A minibinder for an Anaeromyxobacter hemerythrin-like protein

The target is a hemerythrin-like, metal-binding protein from Anaeromyxobacter: MRFVDPTQIPELPLPFMNDDHAEEVRLLEALGEALEAHRARTGGLDVVLERLSLLAVHTREHFLREEQVMRESGFPAYPQHKGEHDRVLAEMDGEARAFREGGDPVRLHAYLFETVPAWFVQHIRTMDAMTARFVVSRPGAPGAAAV

The starting binder is: DDDDDDDDFRRFLFRFGFDDEDEEFLEFMQERAQELMEMQRKYPKNSFFSGYLKSFKKFIERLLEFFRKR

Structure prediction before any mutation:
Amino acid sequence: MRFVDPTQIPELPLPFMNDDHAEEVRLLEALGEALEAHRARTGGLDVVLERLSLLAVHTREHFLREEQVMRESGFPAYPQHKGEHDRVLAEMDGEARAFREGGDPVRLHAYLFETVPAWFVQHIRTMDAMTARFVVSRPGAPGAAAV
Amino acid sequence: DDDDDDDDFRRFLFRFGFDDEDEEFLEFMQERAQELMEMQRKYPKNSFFSGYLKSFKKFIERLLEFFRKR
């Protein structure tokens, strides 16, 4: 089952963003598969928890790469973009804790299938797209190609 | 364009800190913001869009302030 329609993910002018966004989709789908298998009793809870951790680690590292590029380019809305990253990381951490403590797979499934995909697509199409375009418009911006 | 139009356009850009590259970026910003606002109007009870819209408005306001002052 697909969590994200890949036709809704635009290609941005910073290649590392495109690579990180594709990896995020892959990790989200792998986590969803593990959750479905666990609910069907064909997969362990430990696999769900492991893949949830992998998604969280990648998400944090991706945000850090974007934030580094924003700092290096002097992106004027860096605090506002980072603030949204911080909000999402806190939300994801809270959902992971709620699942670990209460074991509510319906709540986690709704978060993964509804909340995360909707946020992901809109964040990419708005804040990420604007950030990427600003960064590549800066003359001699070495961070535009690398992280 | 005429020399007068070119001077007026450059004066406008200077007053608001816009150059040709700024104008293209501002148009891009408007297009992405219109897309998000259209999604909010089509799905007015979808909390994903209304919550994100508040954060996005602060983000846009900061970018507009930057371009006005440059």

No experiment stands behind these structures or binding outcomes; all are predictions.

Problem: The binder's Gly51, in its third helix, has no steady target contact. Is swapping Gly51 to Pro predicted to weaken binding?

Solution: No, it is predicted to bind better. Pro51 rests against target Arg87, and its rigid ring may also steady the early part of the helix. This candidate becomes the parent sequence, the basis for further swaps and comparisons.

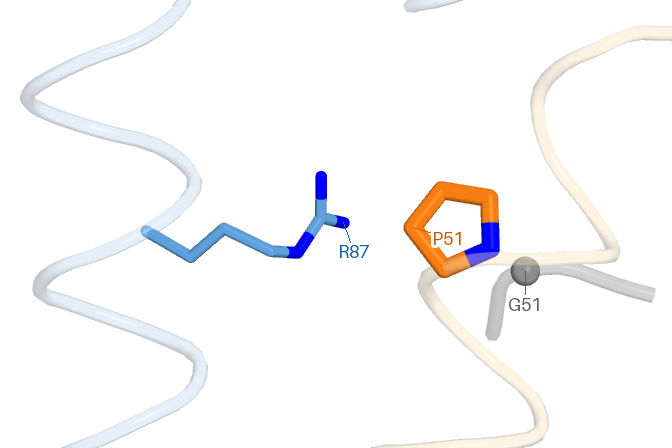
Gly51 to Pro beside target Arg87, with the old residue gray, the new one orange and the target blue. In every panel, a dashed line is a polar contact in that particular model; only those that persist from model to model count as bonds in the text.

Problem: Binder Arg32, in the second helix, lies against target Thr126 and Met130, near the like-charged Arg125. State whether Arg32 to Gln is favorable for predicted binding.

Solution: Unfavorable. Gln32 keeps the packing and hydrogen-bonds to Arg125's backbone, but binder Leu36 leaves target Gln122, and binder Tyr52 trades its hydrogen bond to target His123 for one to Gln122's backbone. These disturbances may outweigh any relief of charge repulsion.

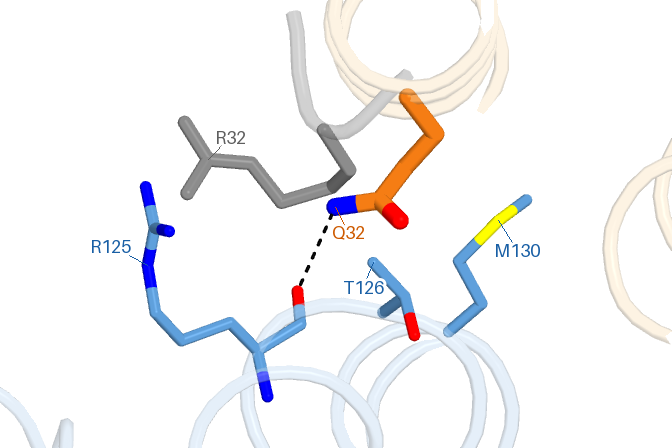
Arg32 to Gln, with target Arg125, Thr126 and Met130.

Problem: Binder Phe28, in the second helix, covers target Ala129, Met130 and Arg133. What is the computed verdict on Phe28 to Asp?

Solution: Much weaker predicted binding. Asp28 holds no steady contact, and binder Tyr52 loses target His123. A short, charged side chain probably cannot replace a ring on this largely nonpolar patch.

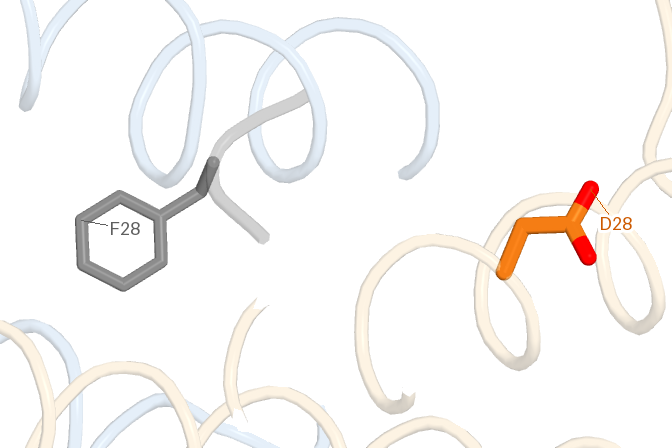
Phe28 to Asp, with the old binder laid onto the new pose and no target residue close enough to draw.

Problem: Next door, binder Met29 touches target Met130. Does Met29 to Leu enhance predicted affinity over the parent sequence?

Solution: No, it is greatly diminished. Leu29 still touches Met130, so that contact does not explain the drop. Branched leucine may fit less well than flexible methionine, since binder Leu36, Tyr52 and Ser55 all lose contacts.

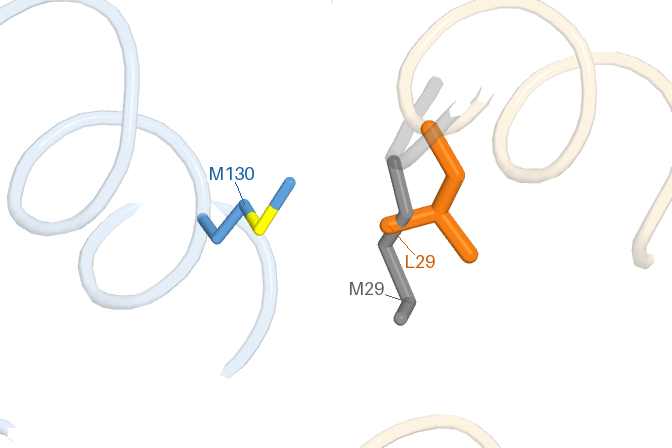
Met29 to Leu, with target Met130.

Problem: Binder Arg32 meets target Thr126 and Met130, while Phe66, late in the third helix, meets target Pro76 and Phe134. With Arg32 to Gln and Phe66 to Tyr, is the candidate expected to bind less well?

Solution: Yes, less well. Gln32 again bonds to target Arg125's backbone, Tyr66 keeps only Pro76, and binder Glu35 loses its salt bridge to Arg125. Gln32 alone is also a setback, so Tyr66 need not be responsible.

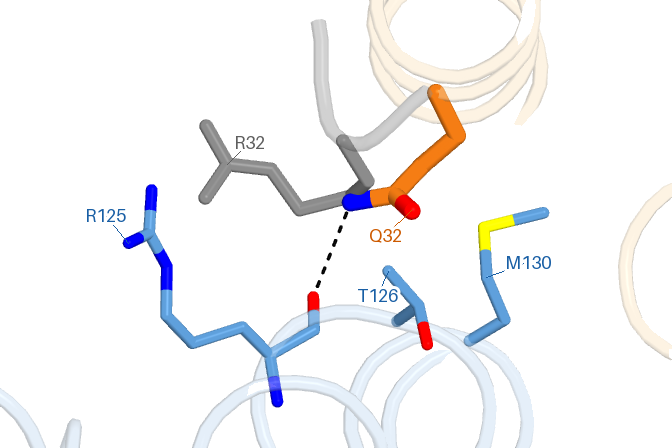
Arg32 to Gln, with target Arg125, Thr126 and Met130.

Problem: In the binder's third helix, Ser55 hydrogen-bonds to target Glu84, and Leu63 nestles against target Phe75, Pro76 and Ala77. State whether Ser55 to Trp with Leu63 to Ile helps predicted binding.

Solution: It is strongly unfavorable. Trp55 lies on Ala77 and Gln80 instead of bonding to Glu84, and Ile63 has no lasting contact. Either the lost hydrogen bond or the lost loop packing could be the cause.

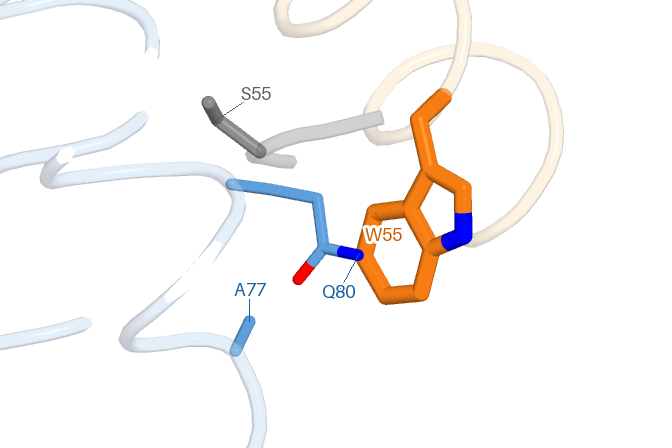
Ser55 to Trp near target Ala77 and Gln80, with the old binder laid onto the new pose.

Problem: Binder Phe48, early in the third helix, only grazes target Thr115 and Trp119. What is the verdict on Phe48 to Val?

Solution: No real change in predicted binding. Val48 settles against Thr115, Ala118 and Trp119, but this edge of the interface seems to contribute little. The parent sequence stays.

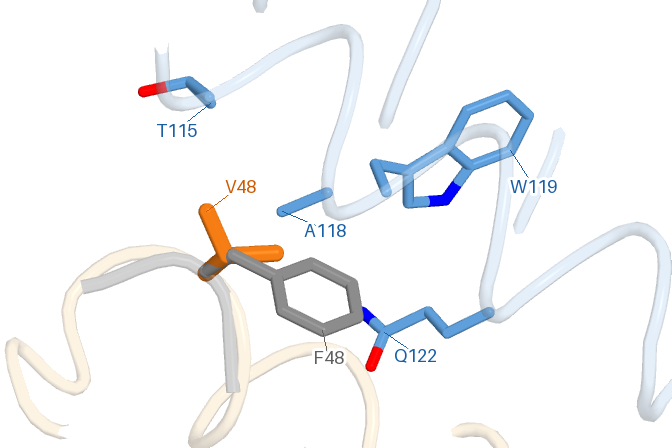
Phe48 to Val, with target Thr115, Ala118, Trp119 and Gln122.

Problem: In the binder's second helix, Phe25 covers target Met130, Arg133 and Phe134, and Arg32 touches Thr126 and Met130. Do Phe25 to Gly and Arg32 to Gln together raise computed affinity?

Solution: No, it falls sharply. Gly25 offers no steady contact, and Gln32 keeps Met130 and bonds to Arg125's backbone but leaves Thr126. The drop exceeds that of Gln32 alone, suggesting that Phe25's ring matters, for packing or for helix stability.

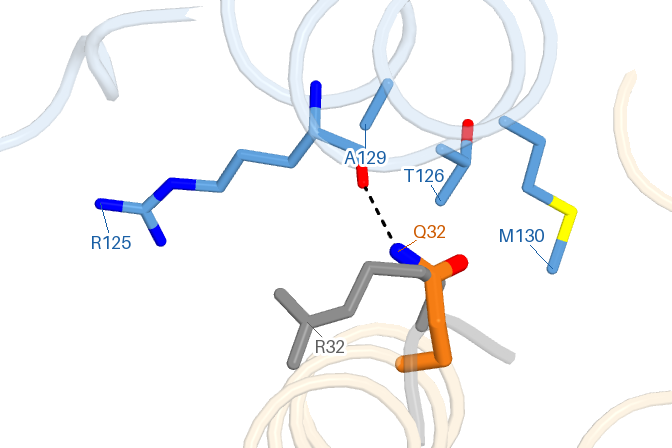
Arg32 to Gln, with target Arg125, Thr126, Ala129 and Met130.

Problem: Binder Leu36, in the second helix, sits against target Gln122 and Thr126. Does Leu36 to Ile bind less well than the parent sequence in the model?

Solution: Yes, less well. Ile36 touches the same residues, so the contacts leave this unexplained. Branching next to the backbone may suit the helix less well.

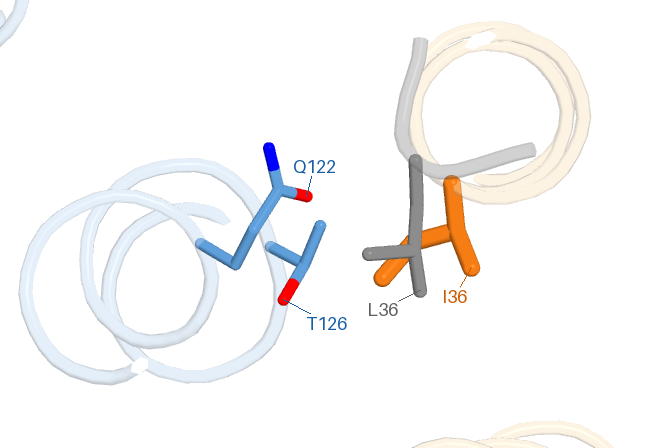
Leu36 to Ile, with target Gln122 and Thr126.

Problem: Binder Glu24, in the second helix, just brushes target Arg133, and Arg32 rests on Thr126 and Met130. State whether Glu24 to Gln with Arg32 to His is favorable for modelled binding.

Solution: Very unfavorable. The binder shifts, Gln24 has no steady contact, and His32 meets Ala129, Met130 and Arg133. Binder Phe25 loses its whole patch, a plausible cost that cannot be assigned to either swap.

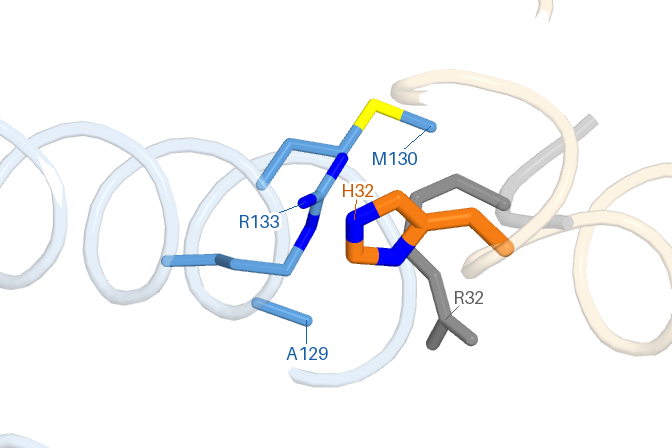
Arg32 to His near target Ala129, Met130 and Arg133, with the old binder laid onto the new pose.

Problem: In the binder's third helix, Phe49 touches target Gln122, while Arg62 hydrogen-bonds to target Pro76's backbone and lies along Pro76, Ala77 and Gln80. What is the verdict on Phe49 to Met with Arg62 to Ala?

Solution: Predicted binding is essentially unchanged. Met49 loses steady contact, and Ala62 keeps only Ala77 and Gln80. Neither the ring nor the hydrogen bond appears essential, though the swaps could offset each other.

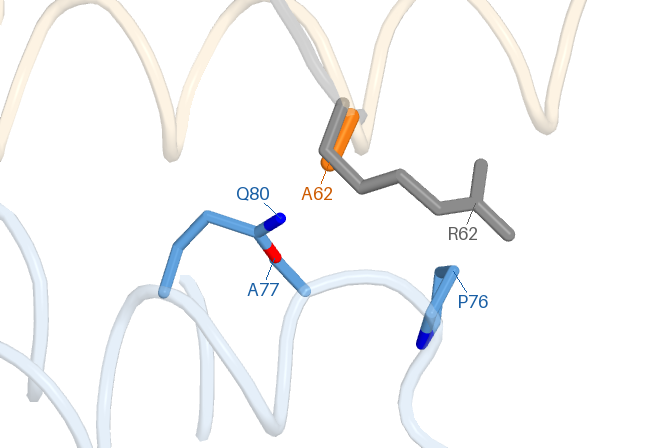
Arg62 to Ala, with target Pro76, Ala77 and Gln80.

Problem: Binder Phe48 skims target Thr115 and Trp119. Does Phe48 to Ile enhance predicted affinity?

Solution: No, it is comparable. Ile48 contacts Thr115 and Ala118, and as with valine, closer packing here seems to add little.

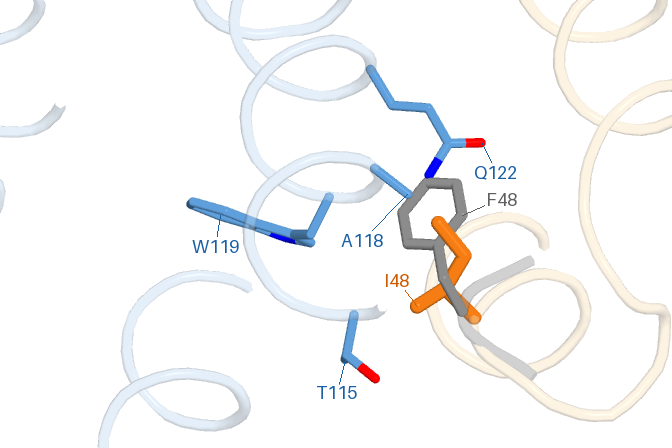
Phe48 to Ile, with target Thr115, Ala118, Trp119 and Gln122.

Problem: Binder Phe28 covers target Ala129, Met130 and Arg133, while Ser47, in the loop before the third helix, has no steady contact. Are Phe28 to Tyr and Ser47 to Thr together expected to weaken binding?

Solution: Yes, greatly. The binder shifts, placing Tyr28 on target Gln122, Thr126 and Met127 and taking binder Pro51 off target Arg87. Thr47 stays out of contact. The added hydroxyl may not suit Phe28's nonpolar site, though this pair cannot establish that.

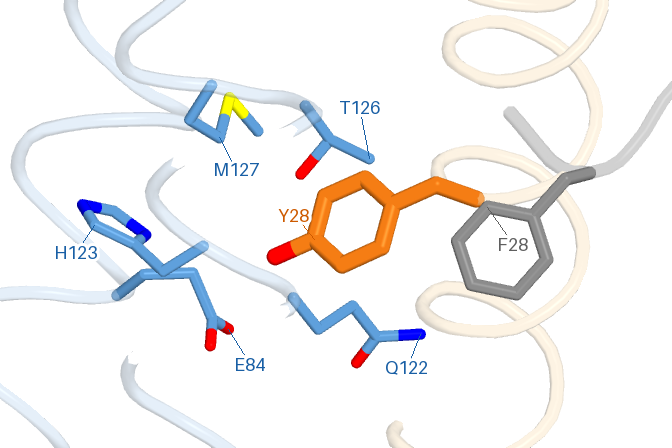
Phe28 to Tyr near target Gln122, Thr126 and Met127, with the old binder laid onto the new pose.

Problem: Binder Ser47 lacks a steady partner, and Phe48 lightly touches target Thr115 and Trp119. State whether Ser47 to Asn with Phe48 to Leu is favorable or unfavorable.

Solution: Neither; the prediction looks neutral. Neither new residue holds a steady contact, again suggesting that position 48 bears little load.

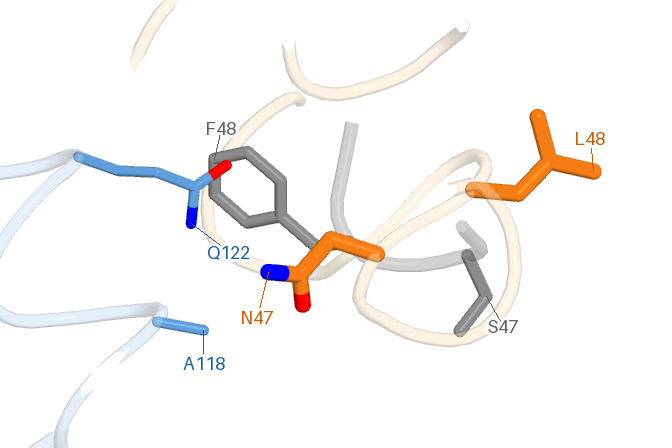
Ser47 to Asn and Phe48 to Leu near target Ala118 and Gln122, with the old binder laid onto the new pose.

Problem: Binder Ser47 makes no lasting contact, and Phe66 rests on target Pro76 and Phe134. What is the verdict on Ser47 to Pro with Phe66 to Tyr?

Solution: Favorable, with stronger predicted binding. Pro47 grazes target Thr115, Tyr66 keeps both partners, and binder Asn46 gains a hydrogen bond to target Glu114's backbone. Proline may stiffen the loop, but neither swap is tested alone. Both join the parent sequence.

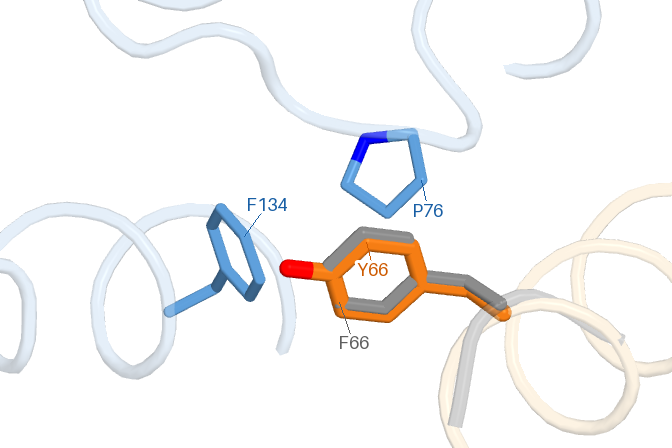
Phe66 to Tyr, with target Pro76 and Phe134.

Problem: Binder Asp3, in the first helix, has no steady target contact. Does Asp3 to Glu improve computed affinity over the new parent sequence?

Solution: No, it is comparable, and the swap is not kept. Glu3 preserves the charge and also stays out of contact. Binder Asn46's hydrogen bond disappears without evident cost, so it may be dispensable.

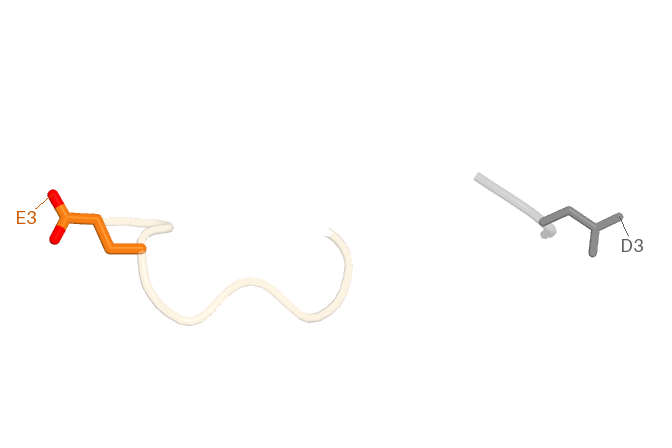
Asp3 to Glu, with the old binder laid onto the new pose and no target residue close enough to draw.

The best design carries Ser47 to Pro, Gly51 to Pro and Phe66 to Tyr. It has a confidently modelled interface and is predicted to bind far better than the start: DDDDDDDDFRRFLFRFGFDDEDEEFLEFMQERAQELMEMQRKYPKNPFFSPYLKSFKKFIERLLEYFRKR

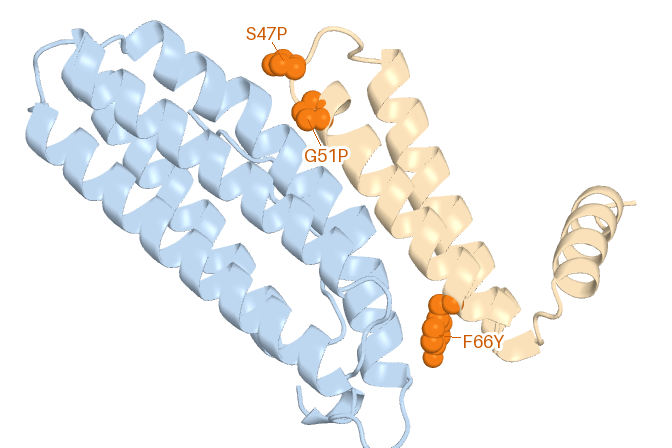
The final complex, with the target pale blue, the binder pale orange and the changed side chains as orange spheres.

The predictions favor nonpolar cover around target Met130: phenylalanine at binder positions 25 and 28 and methionine at 29, with Arg32 and Leu36 alongside. Binder Tyr52, Phe56, Phe59 and Ile60, never swapped, complete the modelled core, with Tyr52 hydrogen-bonding to target His123 and Thr126. The favored design also keeps a small hydrogen-bonding serine at 55 facing target Glu84, and leucine at 63 against the target's Phe75 to Ala77 loop.

The predicted gains come with proline at binder position 51, and with proline at 47 paired with tyrosine at 66. Position 48 accepts various nonpolar side chains, and 49 and 62 appear tolerant. The predictions argue against removing the rings at 25 or 28, shortening Arg32, or assuming that similar nonpolar residues are interchangeable at 29 and 36.